Sequential mutations in an antibody Fv against a putative pre-16S rRNA nuclease

The target is a putative pre-16S rRNA nuclease from Bacteria; the sequence used may be one domain of it.

Target sequence: MAKVLGIDFGKSRIGVALGENPFFAPFAILEGKNWNEVLRVLKKIIEENEISCIVLGIPKKDIIGANSFKEFLKEQISIPIRGLNEDFTSKEALDYSIKMGYSKKSRKHLDDVAACMLLEKFFENYDCKDKS

Starting antibody Fv, heavy chain (HC) and light chain (LC), each numbered sequentially as shown: VH: EVQLQQSGPELEKPGASVKISCMASGYTFLGDQMNWVKQSNGKSLEWIGNIHPFFGRTRYNQKFKDKATLTVDKSSSTAYMQLKSLTSEDSAVYYCARRSYDTGSVFALDYWGQGTSVTVSS VL: DIVMTQSPATLSVTPGDRVSLSCRASQSVDDFFHWYQQKSHESPRLLIKYASKSVIPSRFSGSGSGSDFTLSINSVEPEDVGVYYCQNDYSFPWTFGSGTKLEIK

Co-folded model of the target and the binder:
């Protein structure tokens, strides 16, 4: 099965989840303001975990920002990056976290859980072999 | 507060096996990779390998792939390292250490267990 | 494997001295490079990450990139006695230097 990275894009925070369909888990929350630093971290995660595909959430609130980030990553990262027009509220992420029994480093932010939910949603209808 | 609590000292004979535990608390155990480091002669540090607690996926330094086996128990937030076919060269202090994927702390072993001394005698 | 070469092996100093510890990698590691401090009877402690980012604001600073790195201690105090290790975090296997022992004269 392909190893995948889920990204919940945000201007101040970026949520990251990791998995192999159908198993996904919250992985990290990154500071999102410096895209070059985010890129460094993502490249390292991709290499170390042998990631073969990225699923990036495109939130309704910031379609332009998310697509700009997607293009930024595509210039520097060779594995497929798939967009998903979906976002999840803090309440939805909290309910999901409780349902799944996750223990979290920080209860303030659930961006990594949201990224996990994006992965689950994506693999309901797609896989990484699909063309864009 | 992040804490990594390791099991106590081991005294073993050549040819035996030992299993060292590392119990994690104060963070999301399943999210960060657990690493193991050998310290020989009170100084020399060698990375043994790591395990991703959620996926169980392991990576080993080639030097240790036939010596060490890394596992986790998700329900108790505990990582384990088994050392087999012990020789006097395995006498060392063994540490577990967490590696973070935070943009502020990226890729450093930021929390270490207290160490477990293994002594192999004839 | 990337070999990390530290020098000197032992550094004897007087409190208040400014000192520098050297670490050289056998190939470029960019800034995927960390410093650790280990005091007697303790586990290693992360001191500097990414070559120059201090974990706690302190008398310790790191510099360098690529293959040549320096740890500087602005004004040595007795509590700084211990062994300092550099680490390659660029590629597997991760490797450590042999350490520099810091002593007070």
């Amino acid at each position: 099965m392909a190893k995948v990275l889920g990204i919940d894009f945000g201007k101040s925070r970026i949520g990251v989840a990791l998995g192999e369909n159908p198993f996904f888990a919250p992985f990290a929350i990154l500071e999102g303001k410096n895209w070059n630093e985010v890129l460094r971290v993502l490249k390292k995660i991709i290499e170390e975990n042998e990631i073969s595909c990225i699923v990036l959430g495109i939130p309704k609130k910031d379609i332009i920002g998310a697509n700009s980030f997607k293009e930024f990553l595509k210039e520097q990262i060779s594995i497929p990056i798939r967009g998903l027009n979906e976002d999840f509220t803090s309440k939805e992420a909290l309910d999901y976290s409780i349902k799944m029994g996750y223990s979290k480093k920080s209860r303030k932010h659930l961006d990594d859980v949201a990224a996990c939910m994006l992965l689950e949603k994506f693999f309901e209808n797609y896989d990484c072999k699909d063309k864009s | 507060e992040v804490q990594l609590q390791q099991s106590g000292p081991e005294l073993e004979k050549p040819g035996a096996s030992v299993k060292i535990s590392c119990m994690a608390s104060g963070y999301t155990f399943l999210g960060d990779q657990m690493n193991w480091v050998k310290q020989s002669n009170g100084k020399s540090l060698e990375w043994i390998g790591n395990i991703h607690p959620f996926f169980g996926r392991t990576r080993y330094n080639q030097k240790f792939k036939d010596k060490a086996t890394l596992t986790v128990d998700k329900s108790s937030s505990t990582a384990y390292m088994q050392l087999k076919s012990l020789t006097s060269e395995d006498s060392a202090v063994y540490y577990c250490a967490r590696r973070s994927y935070d943009t502020g702390s990226v890729f450093a072993l930021d929390y270490w267990g207290q160490g477990t001394s293994v002594t192999v005698s004839s | 494997d990337i070999v990390m070469t530290q020098s000197p092996a032992t550094l004897s100093v007087t409190p208040g001295d400014r000192v520098s510890l050297s670490c050289r990698a056998s190939q470029s590691v960019d800034d995927f490079f960390h410093w650790y401090q280990q005091k007697s009877h303790e586990s290693p402690r992360l001191l500097i990450k990414y070559a120059s980012k201090s974990v706690i604001p302190s008398r310790f600073s790191g510099s360098g990139s690529g293959s040549d790195f320096t740890l500087s201690i602005n004004s040595v105090e007795p509590e700084d006695v211990g062994v300092y290790y550099c680490q390659n975090d660029y590629s597997f296997p991760w490797t450590f230097g042999s350490g520099t022992k810091l002593e007070i004269k």

All structures and outcomes below are computed, with binding judged by a model's scoring of the interface; none of it has been measured.

Trial 1 makes one mutation, HC F55L, in CDR-H2. It is predicted to leave the stability of the complex about the same. In the starting design, HC Phe55 rests against the target's Leu18 and Gly19. The replacement, HC Leu55, still covers Leu18 but no longer reaches Gly19. Leucine is smaller than phenylalanine but also hydrophobic, which may be why the change costs little here. F55L is not carried forward, and the starting design remains the best design so far.

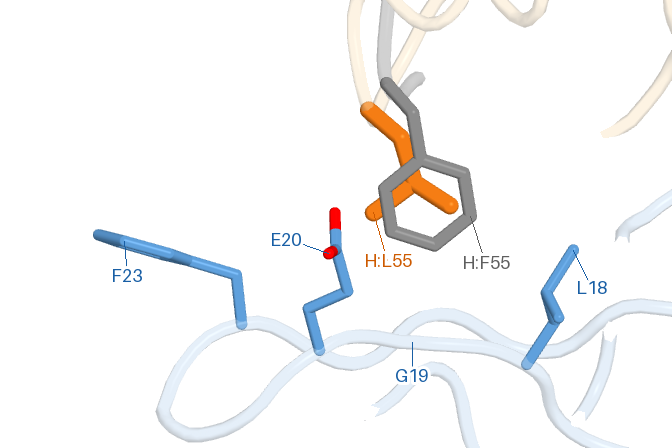
Close-up of HC F55L, with the old side chain in gray, the new one in orange and the target's Leu18, Gly19, Glu20 and Phe23 in blue. Here and below, any dashes link polar atoms that lie close in one sampled model; the text goes by what most predictions agree on, which may be fewer bonds.

Trial 2 combines two neighboring CDR-L1 mutations, LC D31T and LC F32W. Together they are predicted to stabilize the complex. Before the change, LC Asp31 forms a salt bridge with the target's Arg40, and LC Phe32 lies against Lys44. Afterward, LC Thr31 keeps hold of Arg40 through a hydrogen bond, while LC Trp32 covers both Val41 and Lys44. One contact is lost elsewhere, between HC Phe107 and Lys44. The larger aromatic surface of tryptophan plausibly helps it span the two target side chains, but the pair is tested together, so neither mutation can be credited alone. Both are carried forward in the new best design so far.

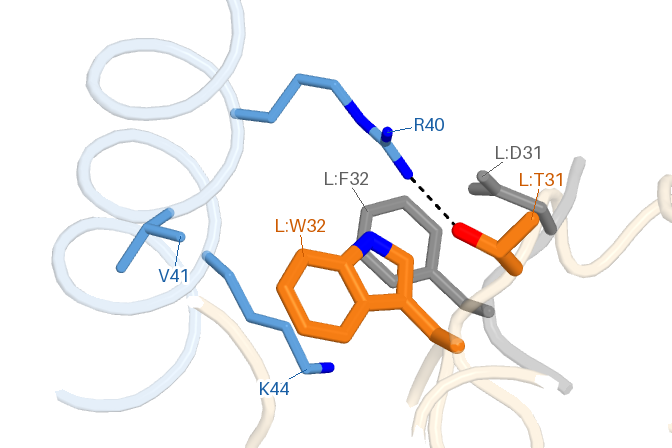
Close-up of LC F32W and LC D31T beside the target's Arg40, Val41 and Lys44.

Trial 3 adds HC T28D in CDR-H1 and HC Y101F in CDR-H3. The combination is predicted to stabilize the complex further. HC Thr28 had used its side chain to hydrogen-bond to the backbone of the target's Ser103. HC Asp28 gives up that bond, stays in contact with Ser103 and gains a salt bridge with Arg107. At the other site, HC Tyr101 touches Phe27 and Ala28, whereas HC Phe101 sits against Ala28, Leu30 and Val41. HC Arg57 also gains a hydrogen bond to Asn49, and HC Phe107 exchanges its contact with Val41 for one with Lys44. An acid facing an arginine, and a less polar ring facing hydrophobic side chains, both make chemical sense, though the trial does not separate their effects. Both mutations are carried forward.

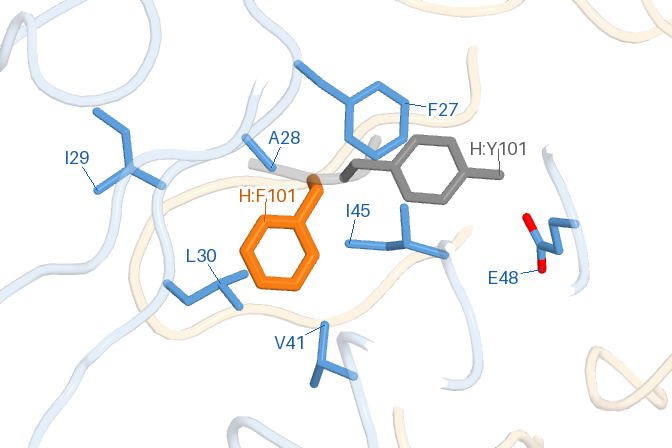
Close-up of HC Y101F beside the target's Phe27, Ala28, Ile29, Leu30, Val41, Ile45 and Glu48.

Trial 4 stays in CDR-H3 with HC F101L and HC G104S. The pair is predicted to leave stability about where it was. HC Leu101 touches the same three target residues as HC Phe101 did: Ala28, Leu30 and Val41. HC Gly104 has only a marginal contact with Glu31, and HC Ser104 has no lasting contact at all. LC Tyr50 loses a hydrogen bond to Glu37. The preserved hydrophobic contacts at position 101 are consistent with the small net effect. Neither mutation is carried forward.

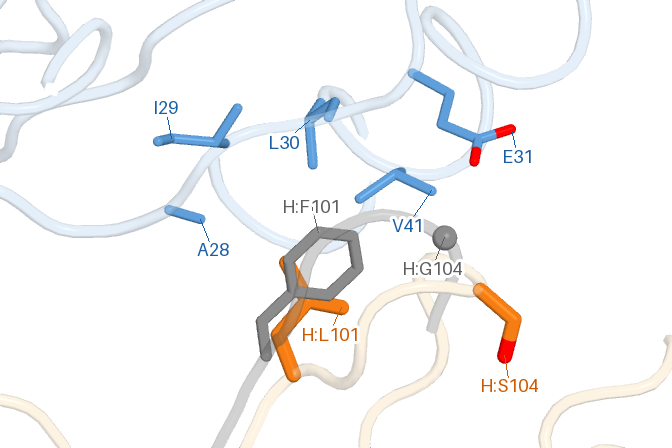
Close-up of HC F101L and HC G104S beside the target's Ala28, Ile29, Leu30, Glu31 and Val41.

Trial 5 joins HC F54I in CDR-H2 with LC Y50R in CDR-L2. This combination is predicted to destabilize the complex. HC Phe54 lies across the target's Phe23, Phe24 and Ala25; HC Ile54 retains only Ala25. LC Tyr50 hydrogen-bonds to Glu37 and Arg40 and also rests against Arg40. LC Arg50 forms a salt bridge with Glu37 but places its positive charge close to that of Arg40. Contacts from HC Phe55 to Glu20, HC Arg57 to Asn49 and HC Phe107 to Lys44 also disappear. Lost aromatic surface and the added like charge may both contribute, in shares the trial cannot divide. The best design so far is unchanged.

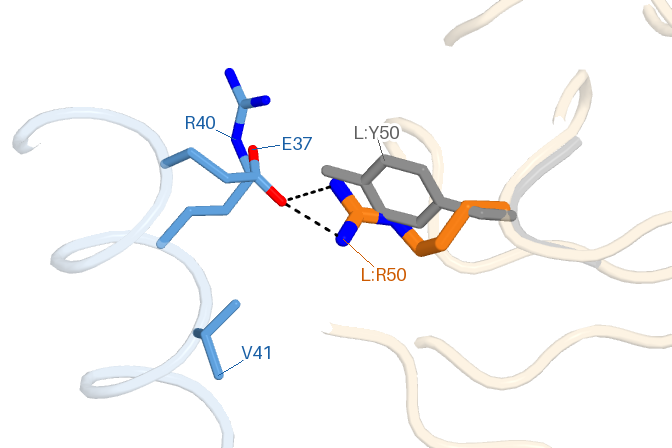
Close-up of LC Y50R beside the target's Glu37, Arg40 and Val41.

Trial 6 pairs HC F107N in CDR-H3 with LC D89Y in CDR-L3. The two are predicted to destabilize the complex strongly. HC Phe107 lies against the target's Phe27, Lys44 and Ile45. LC Asp89 hydrogen-bonds to Lys44 through its own backbone, although its acidic side chain is near Glu48. The model does not place either replacement, HC Asn107 or LC Tyr89, with confidence, so their contacts cannot be described. Asparagine is small and polar, which probably makes it a poor substitute for an aromatic ring on this partly hydrophobic patch; the contribution of D89Y remains unclear. Neither mutation is kept.

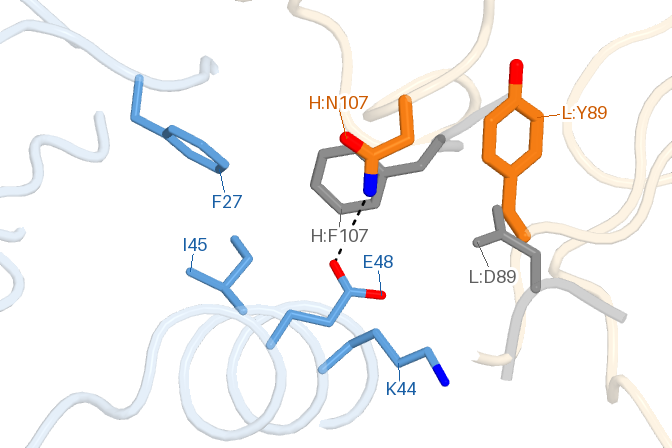
Close-up of HC F107N and LC D89Y beside the target's Phe27, Lys44, Ile45 and Glu48.

Trial 7 tests HC F55W in CDR-H2 together with LC D30A in CDR-L1. A large destabilization of the complex is predicted. In the best design so far, HC Phe55 has a wide footprint on Leu18, Gly19, Glu20, Phe23 and Ala25; HC Trp55 keeps only Leu18 and Gly19. LC Asp30 forms a salt bridge with Arg40, which LC Ala30 cannot replace because it has no charge. The hydrogen bonds from LC Thr31 to Arg40 and from LC Tyr50 to Glu37 are lost as well. Damage therefore appears at both sites, and the trial does not show which matters more. Neither mutation is carried forward.

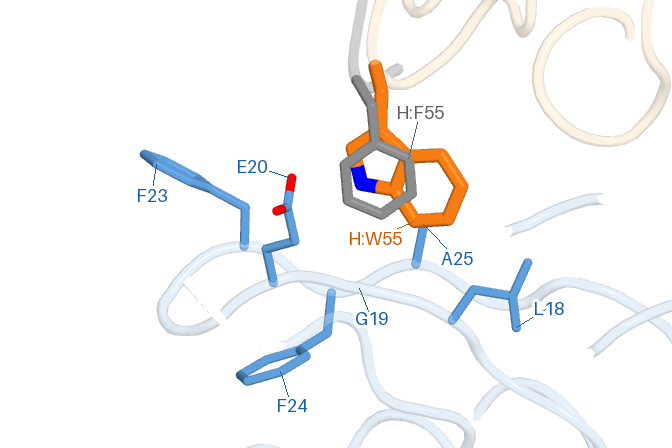
Close-up of HC F55W beside the target's Leu18, Gly19, Glu20, Phe23, Phe24 and Ala25.

Trial 8 makes HC F101V in CDR-H3 and LC W32F in CDR-L1, the latter restoring the starting residue. The complex is predicted to be destabilized. HC Phe101 touches Ala28, Leu30 and Val41, while HC Val101 touches Phe27 and Ala28. LC Trp32 covers Val41 and Lys44; LC Phe32 covers Arg40 and Lys44. HC Phe107 picks up Val41, and LC Asp89 gains a salt bridge with Lys44, but LC Tyr50 no longer rests against Arg40. Both new side chains are smaller, so reduced hydrophobic coverage is a reasonable, unseparated explanation. The best design so far stands.

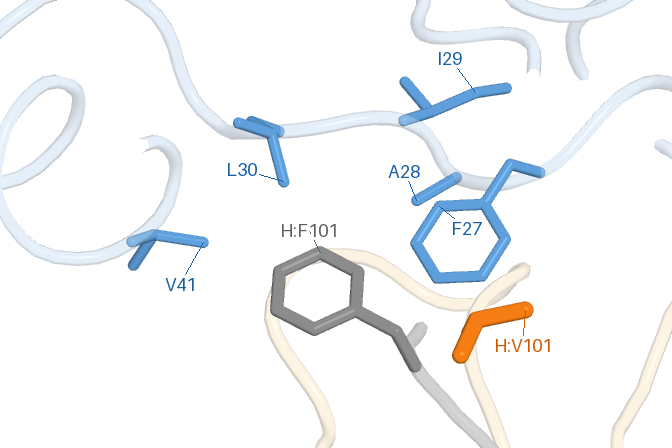
Close-up of HC F101V beside the target's Phe27, Ala28, Ile29, Leu30 and Val41.

Trial 9 makes a single mutation, HC Y27K, in CDR-H1. On its own, it is predicted to destabilize the complex. HC Tyr27 has no lasting contact with the target, whereas HC Lys27 touches Ser103. Despite that new contact, HC Phe55 loses Glu20, and HC Arg57 loses both a salt bridge with Glu20 and a hydrogen bond to Asn49. LC Tyr50 gains contact with Glu37. One possible reason for the result is charge: the target has Lys104 and Lys105 next to Ser103, an unwelcoming setting for another lysine. Y27K is not carried forward.

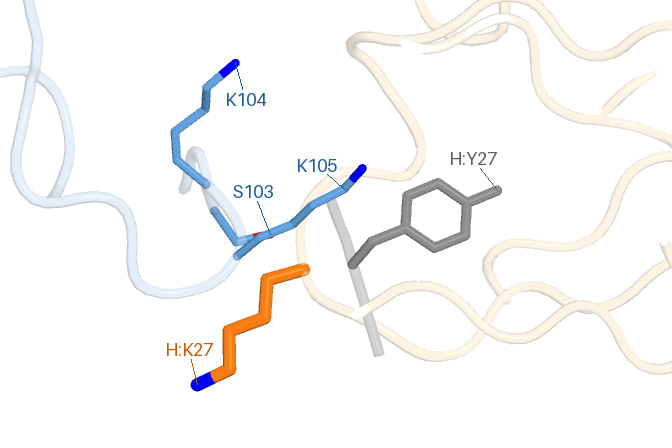
Close-up of HC Y27K beside the target's Ser103, Lys104 and Lys105.

Trial 10 makes HC G31F, also in CDR-H1. This mutation alone is predicted to stabilize the complex. HC Gly31 has no lasting target contact, but HC Phe31 settles against Ala25, Pro26 and Tyr102. HC Asp28 also gains a hydrogen bond to Ser103, and LC Asp89 gains a salt bridge with Lys44. The likely benefit is new aromatic and hydrophobic contact where glycine has no side chain to offer. G31F is carried forward, giving a new best design so far.

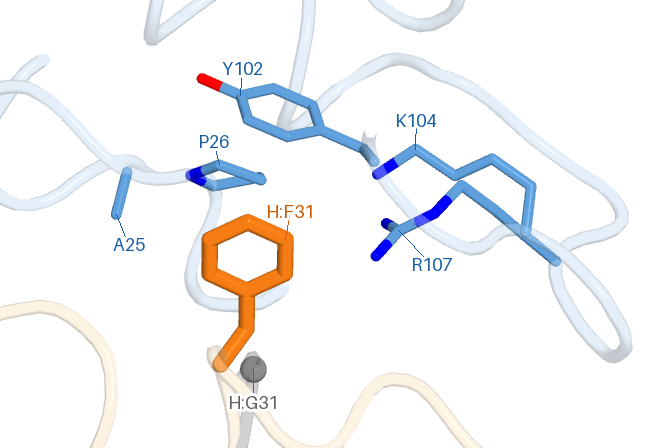
Close-up of HC G31F beside the target's Ala25, Pro26, Tyr102, Lys104 and Arg107.

Trial 11 brings back HC Y27K, now with HC F55Y. The pair is predicted to destabilize the complex by a large margin. HC Lys27 makes no lasting contact this time. HC Phe55 lies against Leu18, Gly19, Glu20, Phe23 and Ala25; HC Tyr55 hydrogen-bonds to the backbone of Leu18 and Gly19 but otherwise rests only on Gly19. HC Asp28 loses its hydrogen bond to Ser103 and its salt bridge with Arg107, and HC Phe101 loses Ile29. The new hydrogen bonds apparently do not compensate for the lost contacts. Y27K is also unfavorable alone in trial 9, but the share due to F55Y is unknown. Neither is kept.

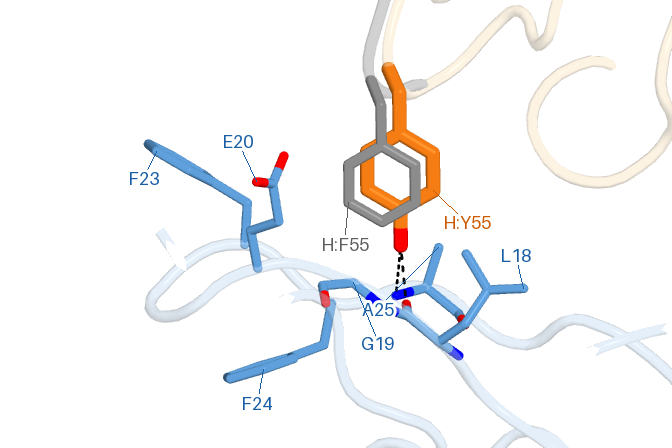
Close-up of HC F55Y beside the target's Leu18, Gly19, Glu20, Phe23, Phe24 and Ala25.

Trial 12 replaces the newly introduced aromatic residue through HC F31E. The substitution is predicted to destabilize the complex. HC Phe31's contacts with Ala25, Pro26 and Tyr102 disappear. HC Glu31 forms a salt bridge with Arg107 but lies near the like-charged Asp112. Meanwhile, HC Asp28 loses its own salt bridge with Arg107 and its hydrogen bond to Ser103. The new charge pairing thus seems to replace an existing one rather than add to it, at the expense of hydrophobic contact. HC Phe31 remains in the best design so far.

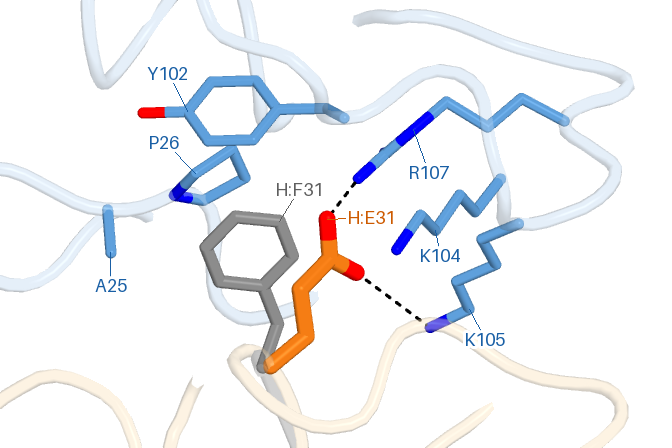
Close-up of HC F31E beside the target's Ala25, Pro26, Tyr102, Lys104, Lys105 and Arg107.

Trial 13 combines HC Y27N with HC F55L. Together they are predicted to destabilize the complex strongly. HC Asn27 only grazes Lys104 and Lys105, and HC Leu55 keeps Leu18 and Gly19 while losing Glu20, Phe23 and Ala25. HC Asp28 loses its hydrogen bond to Ser103, HC Arg59 its salt bridge with Glu50, and HC Phe101 its contact with Ile29; LC Trp32 gains Arg40. F55L has little predicted effect alone in trial 1, but there HC Phe55 has a smaller footprint to lose. The altered setting and the accompanying Y27N both prevent a firm assignment of cause. Neither mutation is carried forward.

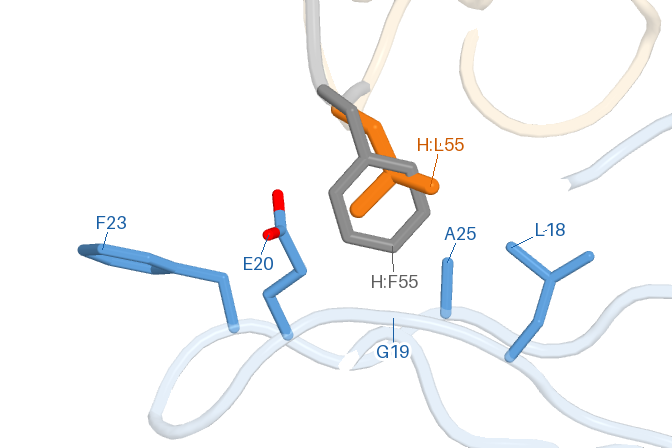
Close-up of HC F55L beside the target's Leu18, Gly19, Glu20, Phe23 and Ala25.

Trial 14 makes HC F101M in CDR-H3. Little change in the stability of the complex is predicted. HC Phe101 contacts Ala28, Ile29 and Leu30, and HC Met101 retains Ala28 and Leu30. The salt bridge between LC Asp89 and Lys44 is lost. Methionine is a sizeable hydrophobic residue, which may explain why it serves nearly as well as phenylalanine. The mutation is not carried forward.

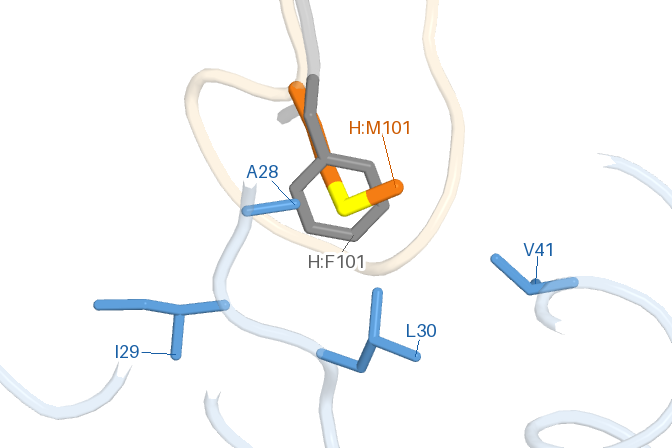
Close-up of HC F101M beside the target's Ala28, Ile29, Leu30 and Val41.

Trial 15 joins HC F31R with HC F101V. The pair is predicted to destabilize the complex. HC Phe31's contacts with Ala25, Pro26 and Tyr102 give way to HC Arg31 resting on Phe27 and forming a salt bridge with Asp112, with its positive charge close to Arg107. HC Val101 keeps Ala28 but loses Ile29 and Leu30. Also lost are the hydrogen bond from HC Asp28 to Ser103, the contact of HC Arg57 with Lys3 and the salt bridge of LC Asp89 with Lys44. Reduced hydrophobic contact at both sites is a plausible reason, but their effects remain combined. Neither mutation is kept.

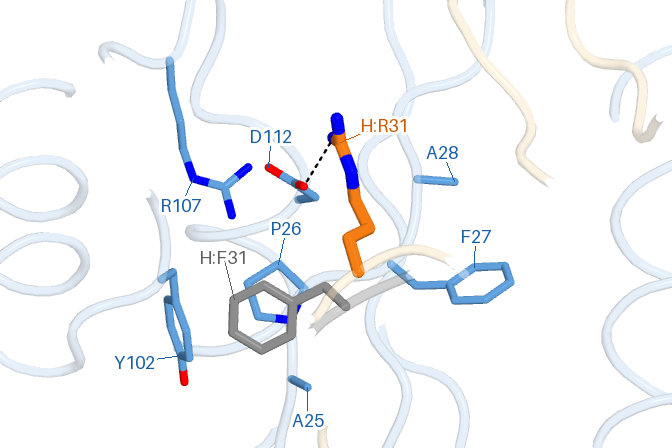
Close-up of HC F31R beside the target's Ala25, Pro26, Phe27, Ala28, Tyr102, Arg107 and Asp112.

The overall best design is therefore the one reached in trial 10. It carries HC T28D, G31F and Y101F with LC D31T and F32W, and is predicted to be far more stable in complex with the target than the starting design.

Final antibody Fv, HC and LC: VH: EVQLQQSGPELEKPGASVKISCMASGYDFLFDQMNWVKQSNGKSLEWIGNIHPFFGRTRYNQKFKDKATLTVDKSSSTAYMQLKSLTSEDSAVYYCARRSFDTGSVFALDYWGQGTSVTVSS VL: DIVMTQSPATLSVTPGDRVSLSCRASQSVDTWFHWYQQKSHESPRLLIKYASKSVIPSRFSGSGSGSDFTLSINSVEPEDVGVYYCQNDYSFPWTFGSGTKLEIK

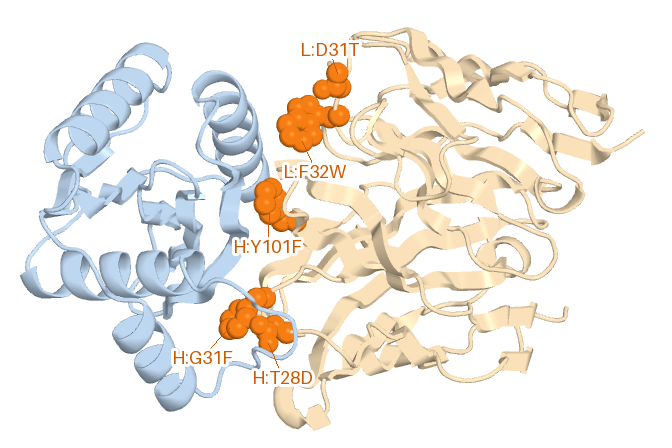
The whole final complex, with the target in pale blue, the binder in pale orange and the side chains that differ from the start as orange spheres.

Taken together, the predictions favor a binder that lays aromatic and hydrophobic side chains on the target's hydrophobic strand residues and surrounds them with matched charges. At HC 31, phenylalanine suits Ala25, Pro26 and Tyr102: it is favorable alone, glutamate is unfavorable alone, and arginine is unfavorable alongside F101V. At HC 101, a large hydrophobic residue appears sufficient. Methionine performs about as well as phenylalanine, as does leucine when paired with G104S, while valine appears only in unfavorable pairs. Phenylalanine at HC 54, 55 and 107 covers other parts of this surface and is the safer choice, although the evidence is partly confounded; at HC 55, leucine alone is neutral in the starting design.

Charge needs equal care. HC Asp28 suits Arg107, though its benefit is not isolated from that of Y101F. HC Arg57, Arg59 and Arg99 pair with Glu20, Glu50 and Glu48, respectively, but are never varied. Lysine at HC 27 is best avoided. On the LC, Asp30, Thr31 and Tyr50 engage Arg40, with Tyr50 also reaching Glu37, while Trp32 covers Val41 and Lys44; the evidence for each comes only from combined mutations. The main things to avoid are shrinking the aromatic contacts, placing like charges together, and gaining one polar contact at the cost of several existing ones.